Biochemist: The target is a gamma-glutamylcyclotransferase from an unclassified Streptomyces, possibly just one domain of it: MIEGPADDERPFFVYGTLRPGAYNHDRFLAGRIGTEADAVLHGAVLHDGPGYPYVVPAEEGRVVGTLLTPASGSYGELFGLLDRLELPVGYERVAMDVVRTGDGARVSAWVFLAAPDAPLGAVIESGDWFSRP

The starting design is an 89-residue minibinder: MIKVREVKLKDGKILYLRVEKIPEDPNWVQAFFFKSEEDVDKPGEALIYMLLFLKSGEPLGVTKVDKDVDDKELMEIAIEKFKEIEEQQ

Backbone model:
């Protein structure tokens, strides 16, 4: 298929508790993931939250994360699971371009951004949840 | 419909459990554990643990705000309380 893939096949950019090495990824997601790649979201700022971070679009800034591509046949299940884990706690899902660090490719990905009423904390200047002070 | 239950943990701690079915996917159930009863409608402030599971009892994912809670205990309580609520309907 040469046409740009439909948004129902889009990978997920995760930047907090769903990243490889974090609790939810290692316990519940790893069996549903086909590939993982380091990536950066430009034009966004990482904020602390109530035990998990939030991302807000901004003119400048960058957020470090991971692109998760679902295992074969797992896209619909992963899509629904992530919505149920994220939307109730102040996120909204949007499509954004991220840069895969291994090859510089620009990839359209689902990103869970802070919803308007999200309980934003302080900016995490590193842009990396795993590198916060 | 929101069903709130006071639950007592093995260490004597009291939490408040909200359990609800997910309208868009009727086999999925979501449970929220809160520190106080007055905050059960404010999921971002008093939430300490959230569990997504199938009606069968299979867990699908967790959001763990308080890292020190006993996952297994909370999962068992949530599944048990959901089944009790299901029997009342």
């Amino acid at each position: 298929m040469i046409e740009g893939p439909a948004d129902d096949e889009r990978p997920f950019f995760v930047y907090g508790t769903l990243r490889p090495g974090a609790y939810n990824h290692d316990r519940f997601l790893a069996g549903r993931i086909g590939t993982e790649a380091d990536a950066v979201l430009h034009g966004a700022v990482l904020h602390d939250g109530p035990g998990y971070p939030y991302v807000v679009p901004a003119e400048e800034g960058r957020v470090v994360g991971t692109l998760l591509t679902p295992a074969s046949g797992s896209y619909g299940e992963l899509f629904g699971l992530l919505d149920r884990l994220e939307l109730p706690v102040g996120y909204e899902r949007v499509a954004m371009d991220v840069v895969r660090t291994g090859d510089g490719a620009r990839v359209s990905a689902w990103v869970f951004l802070a919803a308007p009423d999200a309980p934003l904390g302080a900016v995490i200047e590193s842009g990396d949840w795993f590198s916060r002070p | 419909m929101i069903k709130v239950r006071e639950v007592k943990l093995k260490d004597g701690k009291i939490l408040y459990l909200r359990v609800e079915k997910i309208p868009e996917d009727p086999n999925w159930v979501q449970a929220f554990f809160f520190k106080s009863e007055e905050d059960v409608d404010k999921p971002g402030e008093a939430l300490i643990y959230m569990l997504l599971f199938l009606k069968s009892g299979e867990p699908l994912g967790v959001t763990k705000v308080d890292k020190d809670v006993d996952d297994k205990e909370l999962m068992e309580i949530a599944i048990e309380k959901f089944k009790e609520i299901e029997e009342q309907q």

Where do they meet?

Structural biologist: Every structure and outcome here comes from a model's prediction rather than an experiment. The binder's strands lie against the target's helical residues Tyr23, Asn24, Phe28, Leu81, Arg84 and Leu85, and reach its loops at Tyr52 and Pro88. The site mixes hydrophobic surface with charges and hydrogen-bonding groups.

Biochemist: What happens when the binder's strand 5 takes the edit glycine 61 to isoleucine?

Structural biologist: Predicted affinity falls. Gly61 only grazes the target's Asn24, Phe28 and Leu85, and with isoleucine the binder cannot be placed reliably. Glycine has just a hydrogen for a side chain, so a branched replacement may hold the strand away from the target.

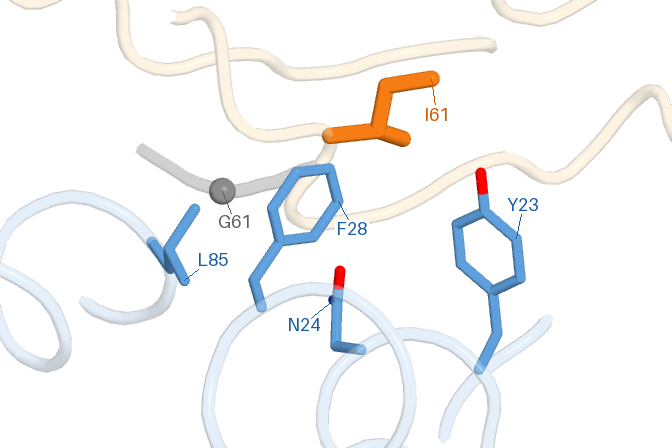
Glycine 61 to isoleucine, overlaid on the earlier pose, with the old residue gray, the new one orange and target Tyr23, Asn24, Phe28 and Leu85 blue. Throughout, dashed lines are the polar contacts of just the one model drawn; only those that persist from model to model count as bonds in the text.

Biochemist: And leucine 47 to proline, in a binder loop?

Structural biologist: That is predicted to destabilize the complex. Leu47 brushes the target's Tyr52 and Val89, while the variant's position is uncertain. With so little contact to lose, the likelier cause is proline restricting the loop's backbone.

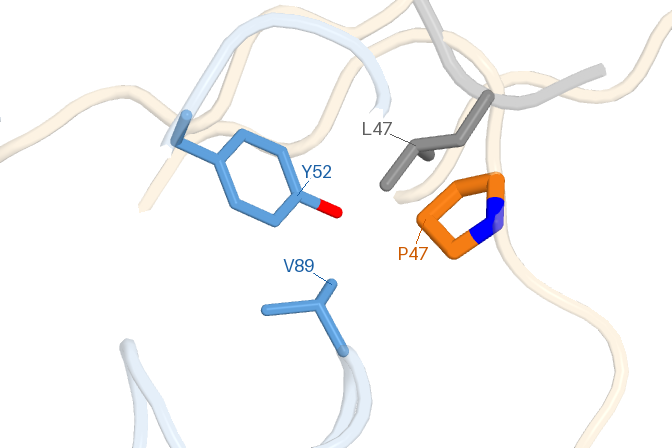
Leucine 47 to proline, beside target Tyr52 and Val89.

Biochemist: What about aspartate 71 to proline, in the binder's helix 1?

Structural biologist: The variant is predicted to bind more weakly, with no dependable binding arrangement. Asp71 hydrogen-bonds to the target's Tyr23. Proline's side chain cannot do that, and its ring may also alter the helix locally.

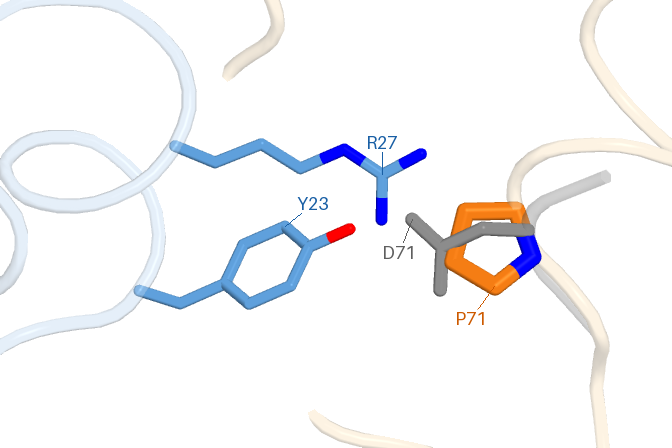
Aspartate 71 to proline, overlaid on the earlier pose, with target Tyr23 and Arg27.

Biochemist: How does methionine 50 to lysine fare, on strand 4?

Structural biologist: It is predicted to diminish binding. The binder's Met50 rests against the target's Leu85 and Pro88, whereas the lysine variant finds no clear fit. Burying a charge against those nonpolar side chains is probably costly.

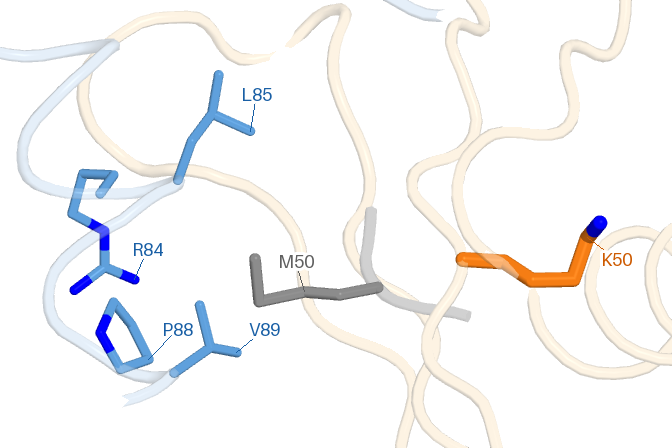
Methionine 50 to lysine, among target Arg84, Leu85, Pro88 and Val89.

Biochemist: And isoleucine 22 to tyrosine, in a loop?

Structural biologist: Predicted affinity falls, so the starting design remains the current lead. The binder's Ile22 lies against the target's Arg84, and the variant's docking is unresolved. Arginine's hydrocarbon stem may accommodate a compact aliphatic neighbor here more easily than a long aromatic one.

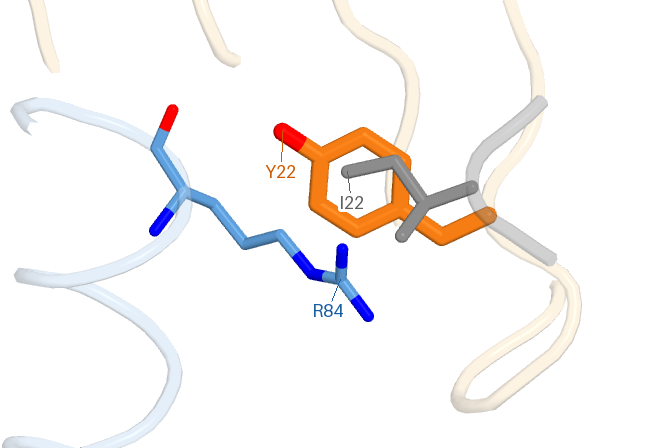
Isoleucine 22 to tyrosine, next to target Arg84.

Biochemist: What does threonine 63 to histidine do, on strand 5?

Structural biologist: Predicted affinity rises sharply, and this variant becomes the current lead. Thr63 contacts only the target's Tyr52. His63 keeps that contact, reaches Leu85 and Val89, and hydrogen-bonds to Glu86 and the backbone of Leu85. Its ring seems to suit this spot by filling space while offering polar nitrogens.

Elsewhere, binder Leu52 and Leu60 gain contact with target Leu85 and Leu81, respectively. Binder Val65 shifts from target Tyr52 to Pro50, and binder Glu24 loses its salt bridge to target Arg84.

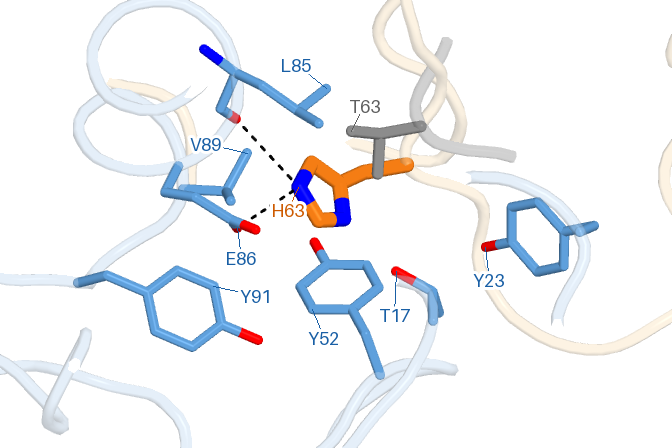
Threonine 63 to histidine, with target Tyr52, Leu85, Glu86 and Val89.

Biochemist: With His63 in place, what about methionine 50 to tryptophan?

Structural biologist: That is predicted to destabilize the complex severely. In the current lead, Met50 nestles against the target's Leu85 and Val89; with tryptophan, no convincing complex emerges. The rigid rings are probably too bulky. Taken with lysine, this suggests that both shape and nonpolar character matter here.

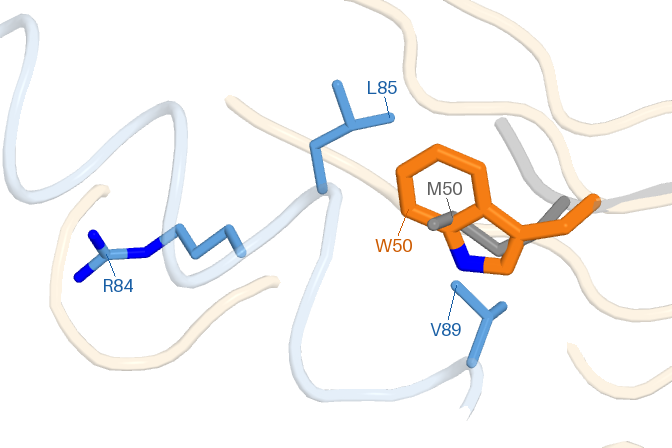
Methionine 50 to tryptophan, near target Arg84, Leu85 and Val89.

Biochemist: And glycine 61 to methionine, on strand 5?

Structural biologist: The variant is predicted to bind far more weakly. Gly61 still skims the target's Asn24, Phe28 and Leu85, and methionine leaves the binder's placement in doubt. Since flexible methionine and branched isoleucine both lose out, there may simply be no room for a sizeable side chain.

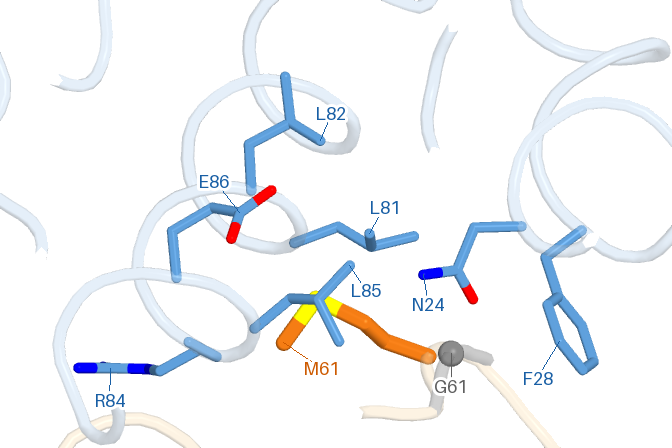
Glycine 61 to methionine, overlaid on the earlier pose, with target Asn24, Phe28, Leu81 and Leu85.

Biochemist: What comes of proline 43 to isoleucine, in a loop?

Structural biologist: Predicted affinity falls steeply. Either residue makes only glancing contact with the target's Pro88, and binder Glu24 and Val65 even regain their contacts with target Arg84 and Tyr52. The contacts don't explain the loss; perhaps proline helps hold the loop's shape.

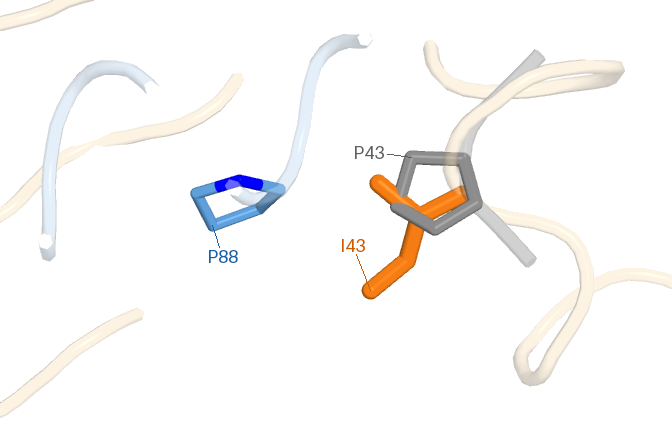
Proline 43 to isoleucine, beside target Pro88.

Biochemist: And its neighbor, glycine 44 to alanine?

Structural biologist: This edit is predicted to boost binding, and it joins His63 in the current lead. Gly44 has no consistent partner, whereas Ala44 touches the target's Val89. The methyl group plausibly adds hydrophobic contact while steadying the loop. Binder Glu24 also recovers its salt bridge to target Arg84, although binder Leu52 loses target Leu85 and binder Leu60 loses target Leu81.

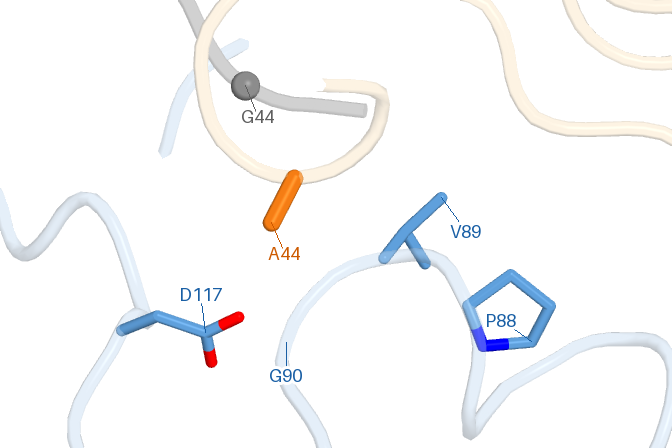
Glycine 44 to alanine, with target Pro88, Val89, Gly90 and Asp117.

Biochemist: How about glutamate 58 to tryptophan, in the loop before strand 5?

Structural biologist: It is predicted to diminish binding greatly. Glu58 has no persistent target contact in the current lead, and the variant cannot be positioned with confidence. No lost contact accounts for this, though a large hydrophobic group might disturb the loop.

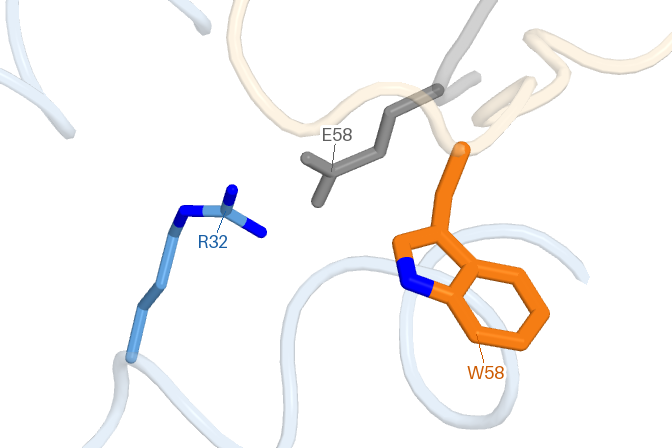
Glutamate 58 to tryptophan, overlaid on the earlier pose, with target Arg32.

Biochemist: What about leucine 52 to tyrosine, on strand 4?

Structural biologist: Predicted affinity falls a long way. The binder's Leu52 sits against the target's Arg84, and the tyrosine variant has no settled orientation. The longer ring may crowd the target helix or bury its hydroxyl without a partner.

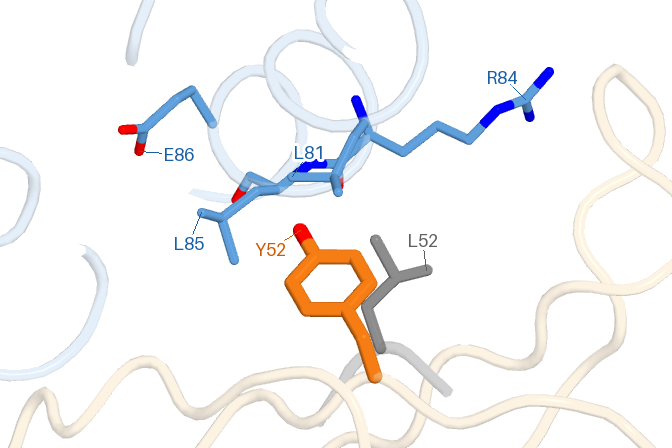
Leucine 52 to tyrosine, overlaid on the earlier pose, with target Leu81, Arg84, Leu85 and Glu86.

Biochemist: Back in the loop, what does glutamate 58 to asparagine do?

Structural biologist: That variant is predicted to bind more weakly. Neither residue holds a steady contact, so the cause is unclear. Both asparagine and tryptophan remove a negative charge near the target's Arg32, however, which could weaken a longer-range attraction.

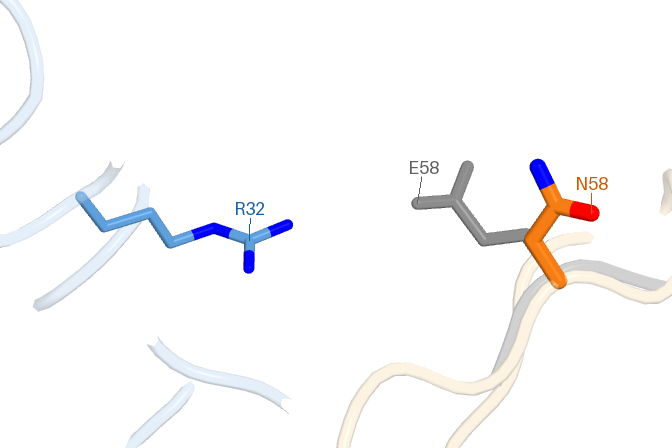
Glutamate 58 to asparagine, near target Arg32.

Biochemist: And tryptophan 28 to tyrosine, on strand 3?

Structural biologist: It is predicted to stabilize the complex, and is carried forward with Ala44 and His63. The binder's Trp28 covers the target's Gly80, Leu81 and Arg84; Tyr28 retains Leu81 and Arg84. Meanwhile, binder Leu52 gains target Leu81 and Leu85, and binder Glu58 forms a salt bridge with target Arg32. The smaller ring may let the surrounding surfaces settle closer together.

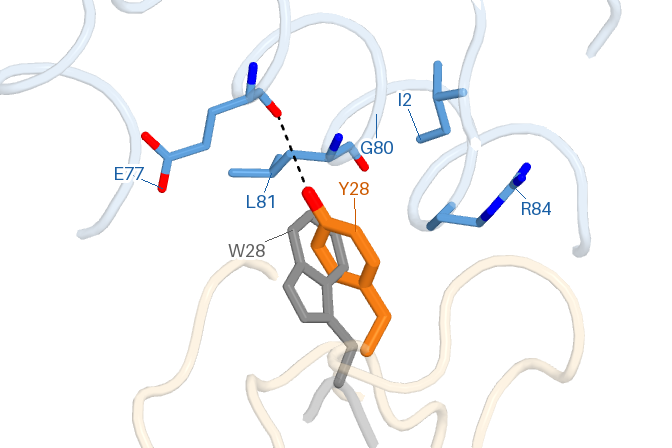
Tryptophan 28 to tyrosine, with target Glu77, Gly80, Leu81 and Arg84.

Biochemist: On the same strand, how does glutamine 30 to lysine fare?

Structural biologist: Predicted affinity falls. Gln30 hydrogen-bonds to the backbone of the target's Arg84, while lysine merely brushes Arg84 and Pro88. Trading that bond for a positive charge near arginine probably hurts. The binder also loses the Glu58 salt bridge, and its Asp66 comes close to the target's similarly charged Asp48.

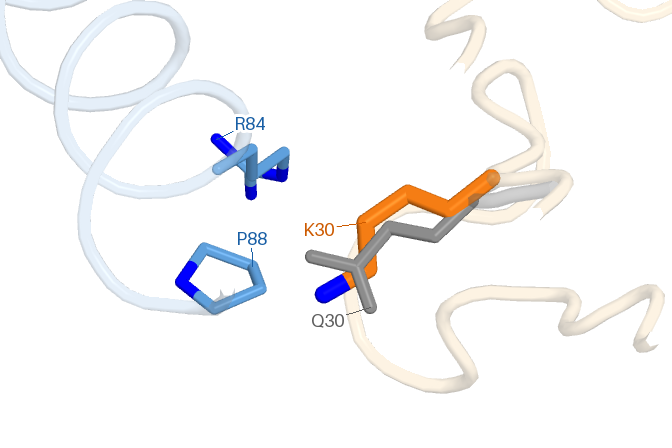
Glutamine 30 to lysine, beside target Arg84 and Pro88.

Biochemist: What about methionine 75 to phenylalanine, in helix 1?

Structural biologist: This variant is predicted to bind much more weakly. Met75 leans on the target's Phe28, but phenylalanine only grazes the target's Arg27. Binder Tyr28 trades its contact with target Arg84 for a hydrogen bond to Glu77, and binder Leu60 gains a backbone hydrogen bond with target Phe28. Binder Leu52 loses target Leu81, and the Glu58 salt bridge goes too. The rigid ring apparently cannot follow methionine's path and shifts the interface.

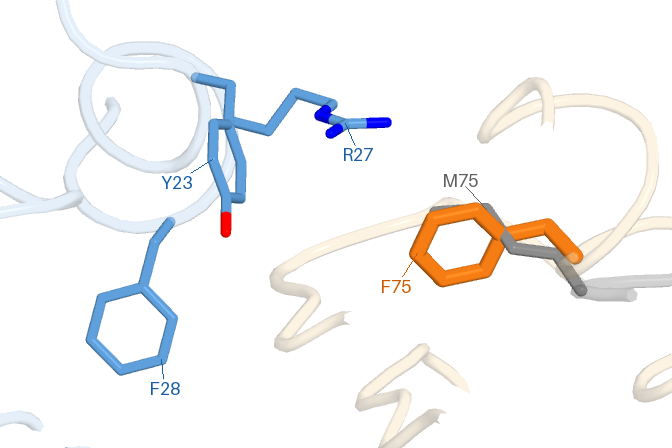
Methionine 75 to phenylalanine, with target Tyr23, Arg27 and Phe28.

Biochemist: And lysine 72 to aspartate, in that helix?

Structural biologist: Predicted affinity is essentially unchanged, so the current lead stays. Lys72 has no regular target partner, while Asp72 forms a salt bridge with the target's Arg27. The cost of drawing charged groups away from water may offset their attraction.

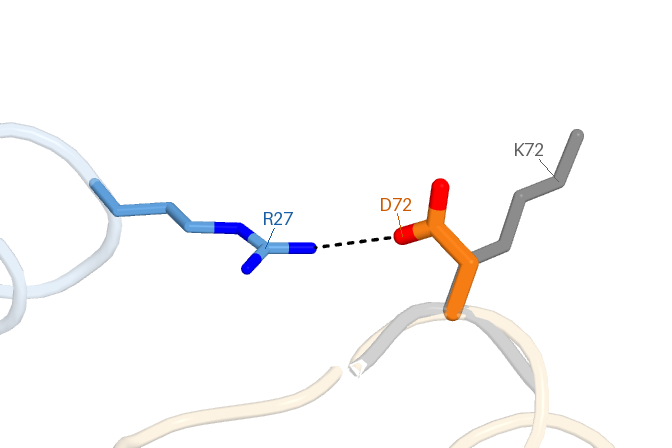
Lysine 72 to aspartate, next to target Arg27.

Biochemist: What does histidine 63 to phenylalanine do, on strand 5?

Structural biologist: It is predicted to destabilize the complex greatly. His63 fits against the target's Tyr52, Leu85 and Val89 and hydrogen-bonds to Glu86 and the Leu85 backbone; the variant has no trustworthy placement. Phenylalanine offers a ring without those bonds, suggesting that histidine's polarity matters, though the extra size could also contribute.

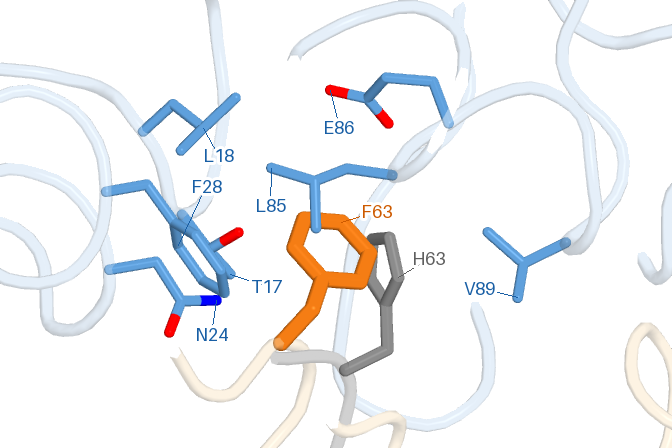
Histidine 63 to phenylalanine, with target Asn24, Leu85, Glu86 and Val89.

Biochemist: Which design comes out best overall?

Structural biologist: The one combining tryptophan 28 to tyrosine, glycine 44 to alanine and threonine 63 to histidine. It has a confidently modelled interface and is predicted to bind far more tightly than the start: MIKVREVKLKDGKILYLRVEKIPEDPNYVQAFFFKSEEDVDKPAEALIYMLLFLKSGEPLGVHKVDKDVDDKELMEIAIEKFKEIEEQQ

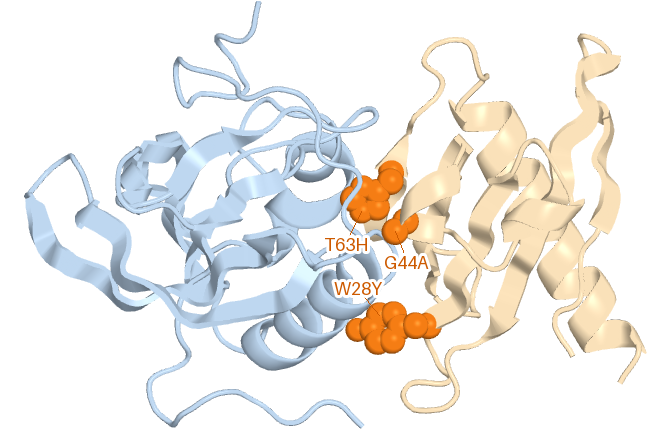
The whole final complex, with the target pale blue, the binder pale orange and the side chains that differ from the start as orange spheres.

Biochemist: So what does this target want from a binder?

Structural biologist: The predictions favor closely fitted hydrophobic contacts with well-placed hydrogen bonds. At binder position 63, histidine supplies both and brings the largest predicted gain. Along the target's Leu81, Arg84 and Leu85, they favor aliphatic Ile22 and Leu52, flexible Met50, the modest aromatic ring of Tyr28 and the neutral amide of Gln30. Binder Phe32 and the small Ala44 cover target Pro88 and Val89.

Across the site, binder Pro59, Val62 and flexible Met75 meet target Phe28, while Gly61 seems to allow a close approach. Acidic side chains suit binder position 58, facing target Arg32, and position 71, facing target Tyr23 and Arg27.

The predictions argue against extra bulk at binder positions 22, 50, 52, 61 and 75, lysine at 30 or 50, and a nonpolar ring at 63. They also disfavor introducing proline at 47 or 71, or replacing Pro43 with isoleucine. A residue with little direct contact can still matter, and an added salt bridge need not raise predicted affinity.